User: The target is a stress protein from Pseudomonadota: MLQHYVFIKYQDHTPADHIDTFIEKMQALKDRIEEIKTLHIGRDELKEARSWDLILDMQFASIEDLRRYQVHPEHQAIMAFNDPHVADVGAIDFGQ

The starting nanobody, numbered sequentially along its chain, is: QVQLQESGGGLVQAGGSLRLSCTTSGLLYLVMIYSWFRQAPGEEREFVGAIKRRRGNTDYADSVKGRFTISRDNAKNTFYLQMNSLKTEDTAVYYCAAGAGRDPSSEESYAYWGQGTQVTVSS

The predicted pose of the binder on its target:
């Protein structure tokens, strides 16, 4: 199993509805892309200077499956929807 | 799956200024960093400068610090190289590049490249 974490920081002017819509789109994607084995999405509550805004916690069978997910047209559409509001992205990937 | 196209090259007198543009399209969420490289005839391609796509922090080669400025306009999917106080040694083909690598000055950090635009600085 490959563990895939993505941390997202949004720009200061980002509407709250945008983040809600992104979460909805990602959750719906879980049922449409077989390579996604698990998906958990966390919203930061402390809102400190060091805090990110959102975490995607995902598992895949392999790096190859992650790459298939990344180029999937529905994932690409969601990323294009989200990208204009993103201030920063962090990621870490490791085997379990 | 990112396309880049340079524009704005040309002939300019030493001491003059020129602004290059690089228009980007495609899967831009794959891009963490934009850069400019240049290649003079008979020379290896060399790093000029880079800008982080989202954060906007910059890095420059020593030879251009203080004279060149990189900026980006994410709403237009375009980034720029403002070249001031140009010297004849700045004559080169200038390439824009995009990628996700960790070392801004390494060509290996950039998976996507433009075709190049000629800049000629006359004395």
């Amino acid at each position: 199993m490959l563990q895939h974490y993505v941390f997202i920081k949004y720009q200061d002017h980002t509407p709250a509805d945008h983040i809600d819509t992104f979460i909805e789109k990602m959750q719906a994607l879980k049922d449409r892309i077989e390579e996604i084995k698990t998906l958990h999405i966390g919203r930061d509550e402390l809102k400190e200077a060091r805090s990110w805004d959102l975490i995607l916690d995902m598992q895949f069978a392999s790096i190859e499956d992650l790459r298939r997910y990344q180029v999937h047209p529905e994932h690409q559409a969601i990323m294009a929807f989200n990208d204009p509001h993103v201030a920063d992205v962090g990621a870490i990937d490791f085997g379990q | 799956q990112v396309q880049l196209q340079e524009s704005g090259g040309g002939l300019v007198q030493a001491g003059g200024s020129l602004r290059l543009s690089c228009t980007t399209s495609g899967l831009l969420y794959l891009v963490m960093i934009y850069s400019w490289f240049r290649q003079a005839p008979g020379e290896e391609r060399e790093f000029v400068g880079a800008i982080k796509r989202r954060r906007g922090n910059t890095d420059y080669a020593d030879s251009v610090k203080g004279r060149f400025t990189i900026s980006r306009d994410n709403a237009k999917n375009t980034f720029y190289l403002q070249m001031n106080s140009l010297k004849t040694e700045d004559t080169a083909v200038y390439y824009c590049a995009a990628g996700a690598g960790r070392d801004p000055s390494s060509e290996e950090s950039y998976a996507y490249w433009g075709q190049g635009t000629q800049v000629t600085v006359s004395s």

Expert: None of these binders has been made or assayed, so all structures and outcomes are computed.

User: The first candidate carries L27W, Y29S and R54Q. In CDR1, Leu27 touches target Gln76, while Tyr29 hydrogen-bonds to the target's Gln70 backbone and contacts Met79 and Asp83. In CDR2, Arg54 salt-bridges target Asp83 and touches Val86. Is this a predicted upgrade?

Expert: No, it's a large predicted downgrade, with no reliable placement on the target. Giving up a hydrogen bond and a salt bridge together may be too costly.

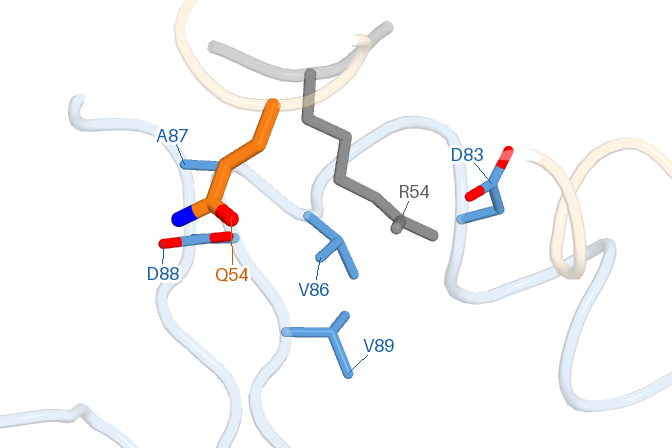
R54Q overlaid on the starting pose near target Asp83 and Val86, with the old side chain gray, the new one orange and target residues blue. Throughout, dashed lines are the polar contacts of just the one model drawn; the discussion ignores those that don't recur across predictions.

User: Take L27N, R53Y and R55F. Leu27 meets target Gln76, and CDR2's Arg53 and Arg55 pair with target Asp83 and Asp88, respectively. Is this candidate predicted to bind more strongly?

Expert: No, it is predicted to bind far more weakly, and no credible pose emerges. Aromatic rings cannot form salt bridges, which may contribute.

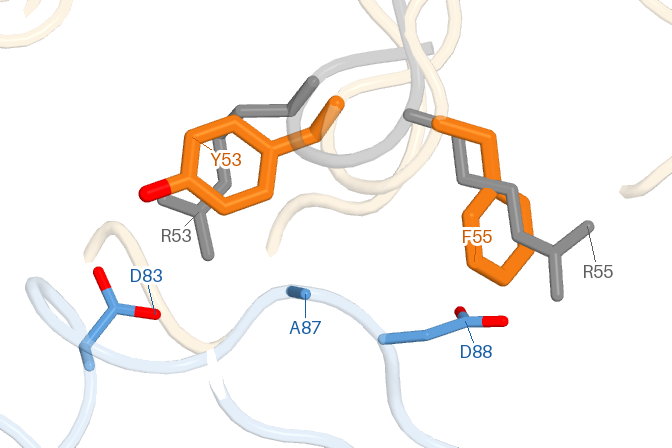
R53Y and R55F overlaid on the starting pose near target Asp83 and Asp88.

User: L27Q, Y29M and R53K replace the binder's contacts with target Gln76, with Gln70, Met79 and Asp83, and with Asp83, respectively. Do they raise, lower or preserve predicted binding?

Expert: They lower predicted binding sharply, leaving the pose uncertain. Lysine keeps the charge but has fewer hydrogen-bonding options than arginine, though either CDR1 change could matter as much.

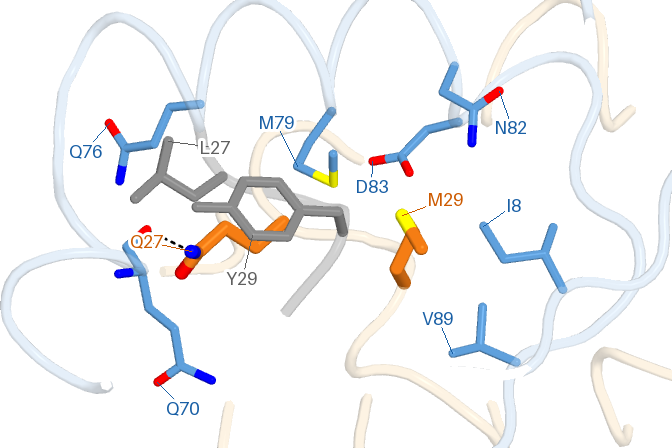
L27Q and Y29M near target Gln70, Gln76 and Met79.

User: L27K, Y29R and R54Q alter the leucine on target Gln76, the tyrosine by Met79 and an arginine paired with Asp83. Can they be regarded as beneficial?

Expert: No, they are predicted to be very detrimental, again without a dependable pose. Two new charges may suit CDR1's largely uncharged partners poorly. The starting design remains the template.

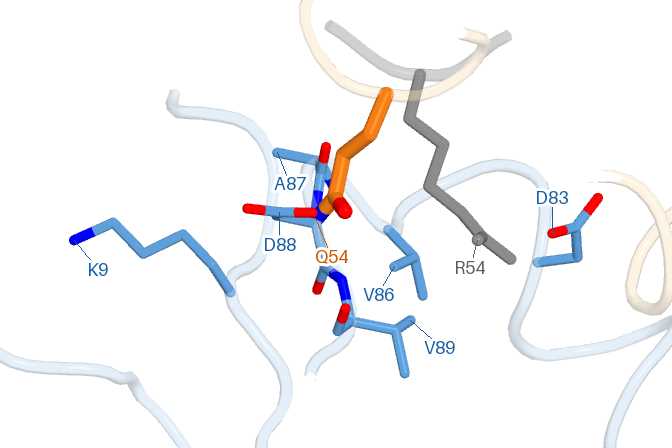
R54Q overlaid on the starting pose near target Asp83 and Val86.

User: Y29V, R54F and R55G remove the tyrosine's hydrogen bond to target Gln70 and the salt bridges from Arg54 to target Asp83 and Arg55 to Asp88. Does predicted affinity fall?

Expert: No, predicted affinity increases greatly, and this becomes the template. Val29 rests on target Gln76 and Met79. Phe54 covers the target's Asp83, Val86, Asp88 and Val89, a valine patch where a helix leads through a loop into a strand. Gly55 forms a backbone-to-backbone hydrogen bond with target Ala87. The ring plausibly shields the valines while glycine lets the backbones approach, but no substitution can be credited alone.

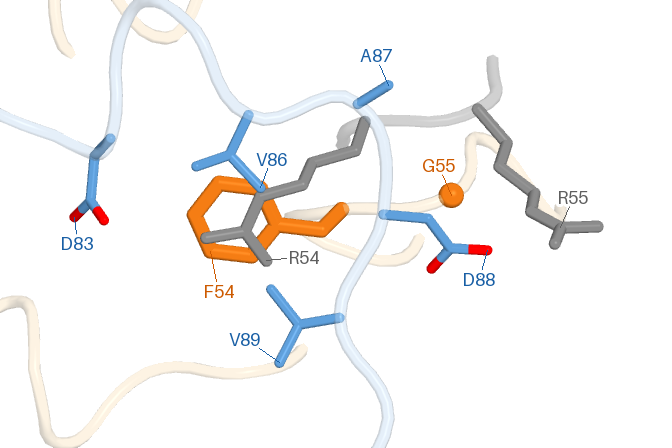
R54F and R55G beside target Asp83, Val86, Ala87, Asp88 and Val89.

User: Consider L27E, F54Y and G55R. Leu27 touches target Gln76, Phe54 covers the valine patch, and Gly55 bonds to target Ala87. Is this candidate expected to bind less well than the template?

Expert: Yes, weaker binding is predicted. Glu27 touches target Val71, Tyr54 adds a hydrogen bond to target Asp83, and Arg55 salt-bridges Asp88 while retaining the backbone bond. Binder Val29 trades target Met79 for Gln70. The added polar contacts may not repay the cost of shedding water.

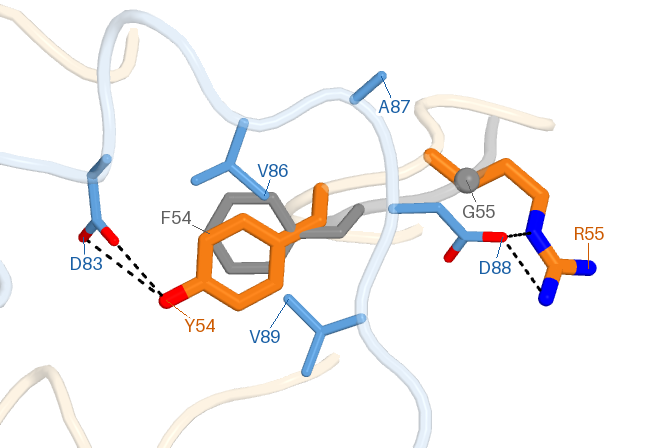
F54Y and G55R near target Asp83, Ala87 and Asp88.

User: With V29Y, R53K and F54Y, the residues replaced sit on target Gln76 and Met79, Asp83, and the valine patch, respectively. Is this an upgrade?

Expert: No, it's a predicted downgrade. Lys53 keeps the salt bridge and Tyr54 hydrogen-bonds to target Asp83, but Tyr29 only grazes target Gln76. Lost CDR1 packing may contribute.

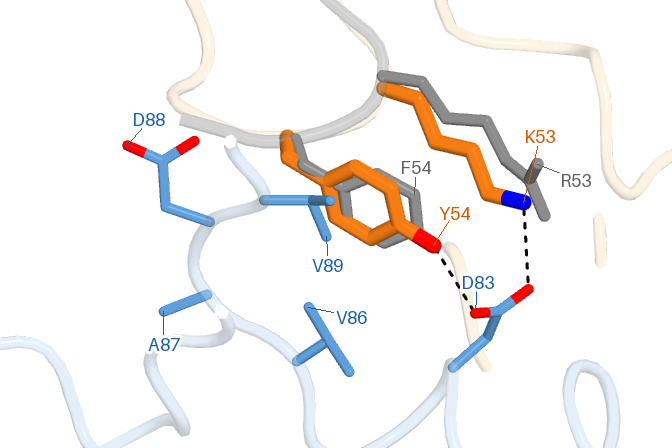
R53K and F54Y near target Asp83 and Val86.

User: L27I, F54H and G55R change the binder's contacts with target Gln76, the valine patch and the Ala87 backbone. Is stronger binding predicted?

Expert: No, predicted binding is much weaker. Ile27 touches target Val71 and Gln76, His54 hydrogen-bonds to Asp83 and Arg55 pairs with Asp88. The Ala87 bond disappears, as does binder Val29's contact with Gln76. The smaller, more polar ring probably suits the valines less well.

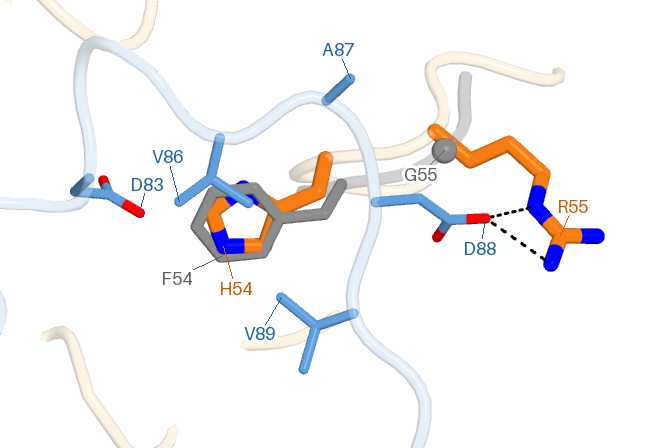
F54H and G55R near target Asp83, Asp88 and Val89.

User: How do L27Y, R53K and F54L affect predicted binding? The current residues engage target Gln76, Asp83 and the valine patch, respectively.

Expert: They lower it greatly in the prediction. Tyr27 merely brushes target Gln76 and Met79, Lys53 scarcely reaches Asp83, and Leu54 misses Asp88. Gly55's backbone bond moves from target Ala87 to Val86. Leucine may lack the flat surface that holds CDR2 in place.

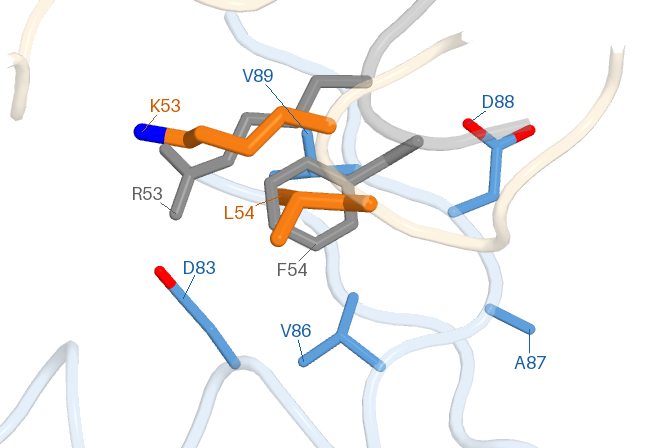
R53K and F54L near target Asp83, Val86 and Val89.

User: Are V29L, R53N and F54Y beneficial? Val29 lies on target Gln76 and Met79, Arg53 pairs with Asp83, and Phe54 covers the valines.

Expert: No, they are modelled as highly detrimental. Tyr54 keeps the packing and hydrogen-bonds to target Asp83, but neither Leu29 nor Asn53 holds a lasting contact. Asparagine is presumably too short, and it lacks the charge.

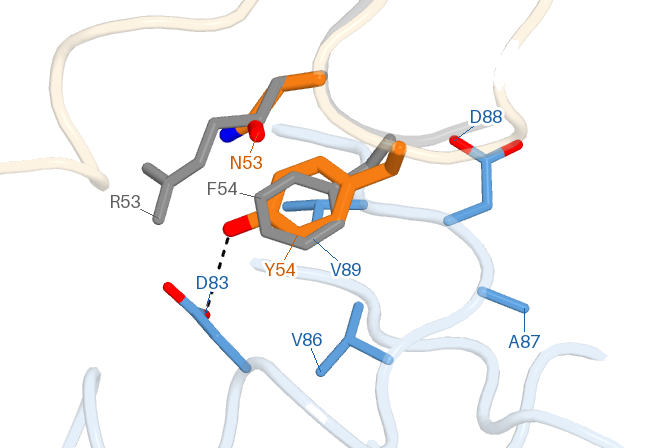
R53N and F54Y near target Asp83 and Val86.

User: L28T, V31I and M32Q change CDR1 residues that make no consistent contact with the target. Do they reduce predicted affinity?

Expert: No, predicted affinity increases, making this the template. The new residues also stay off the target, so contacts don't explain the gain. An effect on loop shape is one possibility.

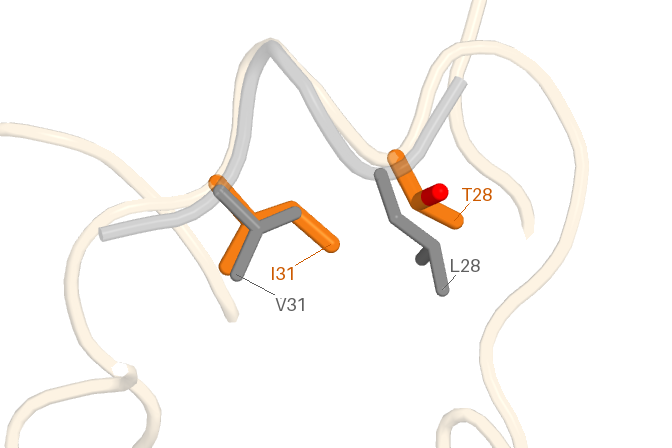
L28T and V31I, with no target residue close enough to draw.

User: Now L27P, F54E and G55L. In this template Leu27 touches target Val71, Phe54 covers the valine patch and Gly55 bonds to Ala87. Is poorer binding expected?

Expert: Yes, far weaker binding is predicted, with no trustworthy pose. Glutamate would put a negative charge near target Asp83 and Asp88, and proline may distort CDR1.

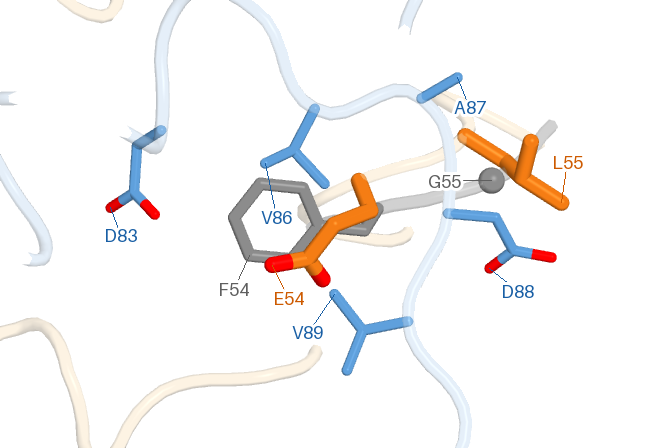
F54E and G55L near target Asp83 and Asp88.

User: Are V29S, L30Y and G55N an upgrade? Val29 contacts target Gln76 and Met79, CDR1's Leu30 contacts Val71, and Gly55 bonds to Ala87.

Expert: No, they are a steep predicted downgrade. Ser29 just skims target Gln70 and His75, Tyr30 turns to Arg67, and Asn55 hydrogen-bonds to Asp88 instead of Ala87. Losing nonpolar contact with the helical surface probably contributes.

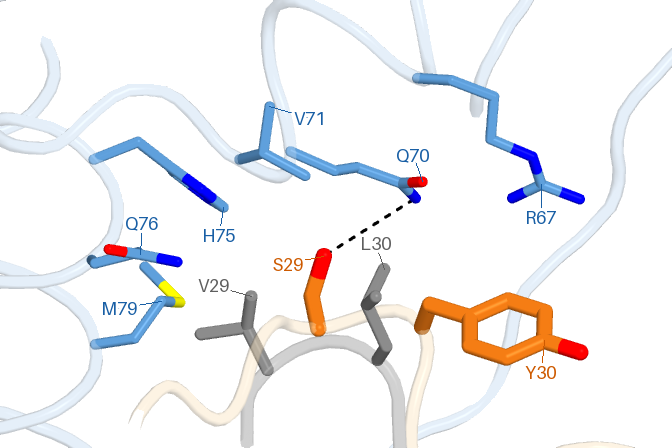
V29S and L30Y near target Arg67, Gln70, Val71 and His75.

User: Is a candidate with G26R, L30G and R53N predicted to bind more strongly? CDR1's Gly26 grazes target Gln76, Leu30 meets Val71 and Arg53 pairs with Asp83.

Expert: No, it is predicted to bind far more weakly and has no convincing placement. Removing both the leucine side chain and the salt bridge likely loosens both loops.

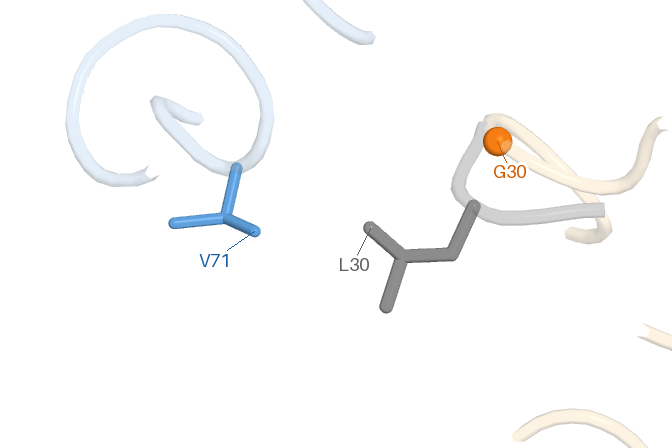
L30G beside target Val71.

User: L27S, L30Y and F54L replace both leucines on target Val71 and the ring on the valine patch. Which way does predicted binding move?

Expert: Predicted binding drops steeply, and the pose shifts. Ser27 disengages, Tyr30 hydrogen-bonds to the target's Arg67 backbone and touches Gln70 and Val71, and Leu54 keeps only Asp83 and Val89. Binder Lys52 pairs with target Asp88, but Val29 leaves Gln76 and Met79 for Gln70, and the Ala87 bond breaks. The new contacts apparently cannot replace the old ones.

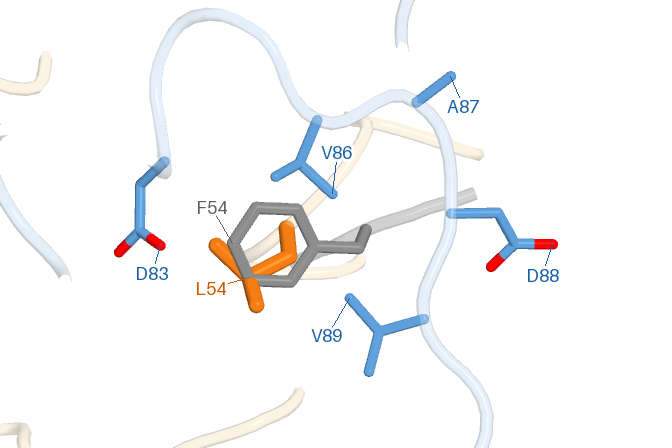
F54L near target Asp83 and Val89.

User: Can V29I, L30F and G55V be considered beneficial? The existing residues meet target Gln76 and Met79, Val71, and Ala87, respectively.

Expert: No, they are predicted to be strongly detrimental. Ile29 retains only target Met79, Phe30 stays on Val71, and Val55 keeps the backbone bond while touching Asp88. Most contacts survive, but the pose moves, perhaps to accommodate three larger side chains.

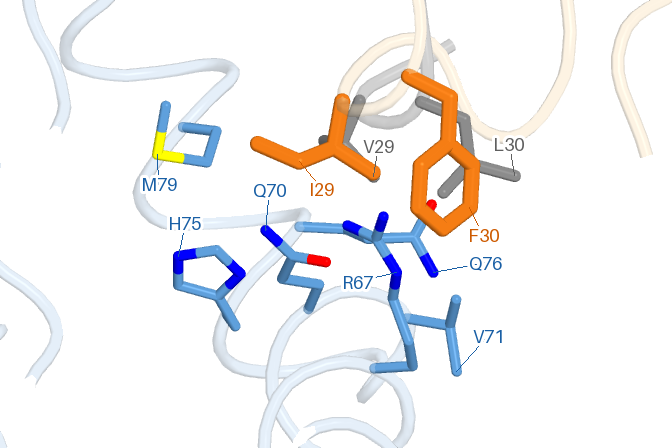
V29I and L30F near target Val71, Gln76 and Met79.

User: Do V29Y, F54Y and N57G reduce predicted affinity? Val29 sits on target Gln76 and Met79, Phe54 covers the valines, and CDR2's Asn57 has no stable partner.

Expert: Yes, predicted affinity decreases. Tyr29 hydrogen-bonds to the target's Gln70 backbone and contacts His75, Gln76 and Met79. Tyr54 hydrogen-bonds to target Asp83, and Gly57 stays clear. Binder Leu30 loses target Val71, so tyrosine at 29 may disturb CDR1's fit even when it makes contacts itself.

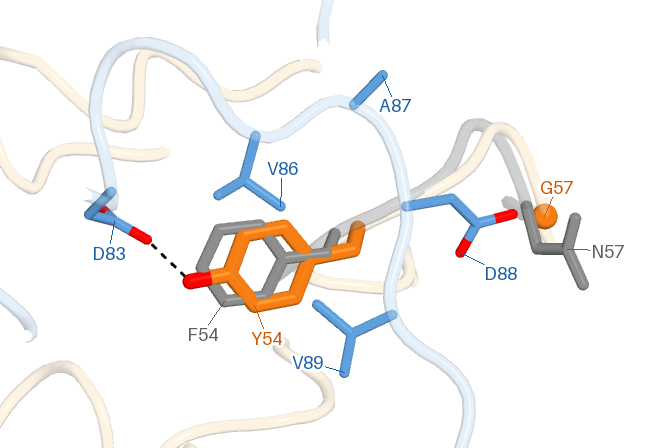
F54Y and N57G, with target Asp83, Val86 and Asp88.

User: R53K, F54Y and G55R alter the CDR2 residues on target Asp83, the valine patch and Ala87. Is this candidate expected to bind less well than the template?

Expert: Yes, weaker binding is predicted. Lys53 salt-bridges target Asp83, Tyr54 hydrogen-bonds to it, and Arg55 pairs with Asp88 but loses the Ala87 backbone bond. Again, extra polar side-chain contacts seem not to pay for themselves.

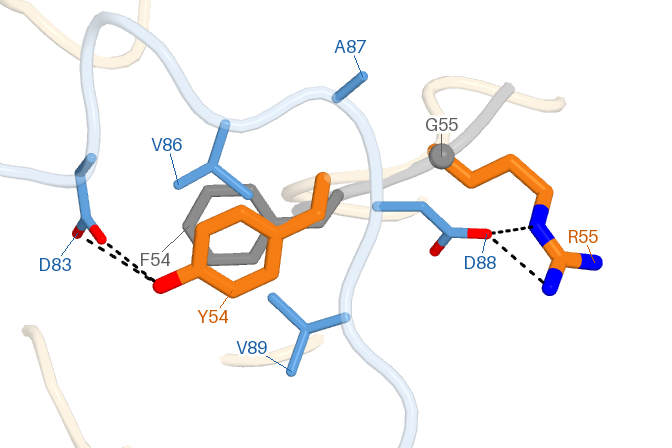
F54Y and G55R near target Asp83, Ala87 and Asp88.

User: Which design is best overall?

Expert: The template carrying L28T, Y29V, V31I, M32Q, R54F and R55G: QVQLQESGGGLVQAGGSLRLSCTTSGLTVLIQIYSWFRQAPGEEREFVGAIKRFGGNTDYADSVKGRFTISRDNAKNTFYLQMNSLKTEDTAVYYCAAGAGRDPSSEESYAYWGQGTQVTVSS

It is predicted to bind far better than the start, with moderate confidence in the modelled interface.

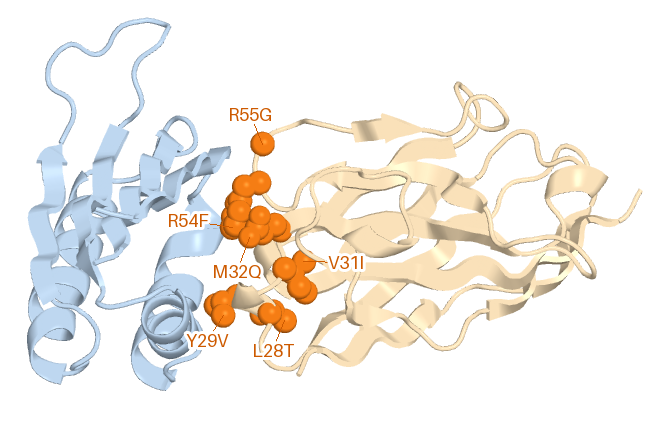
The final complex, with the target pale blue, the binder pale orange and side chains that differ from the start as orange spheres.

User: What does this target want from a binder?

Expert: The predictions favor two contact patches, though substitutions always come in threes, so individual preferences are inferred. In CDR1, they favor modest aliphatic side chains on the target's helical surface: Leu27 and Leu30 on Val71, and Val29 on Gln76 and Met79. Thr28, Ile31 and Gln32 help as a group without steady contact. In CDR2, they favor Arg53 paired with target Asp83, Phe54 spread over Asp83, Val86, Asp88 and Val89, and Gly55 bonded to the Ala87 backbone.

They argue against polar or bulkier replacements for the CDR1 contacts, shortening or neutralizing Arg53, and giving position 55 a side chain, even one that pairs with target Asp88. At 54, candidates with tyrosine, histidine, leucine or glutamate all trail their phenylalanine template, so the predictions favor a plain, nonpolar ring over an extra hydrogen bond.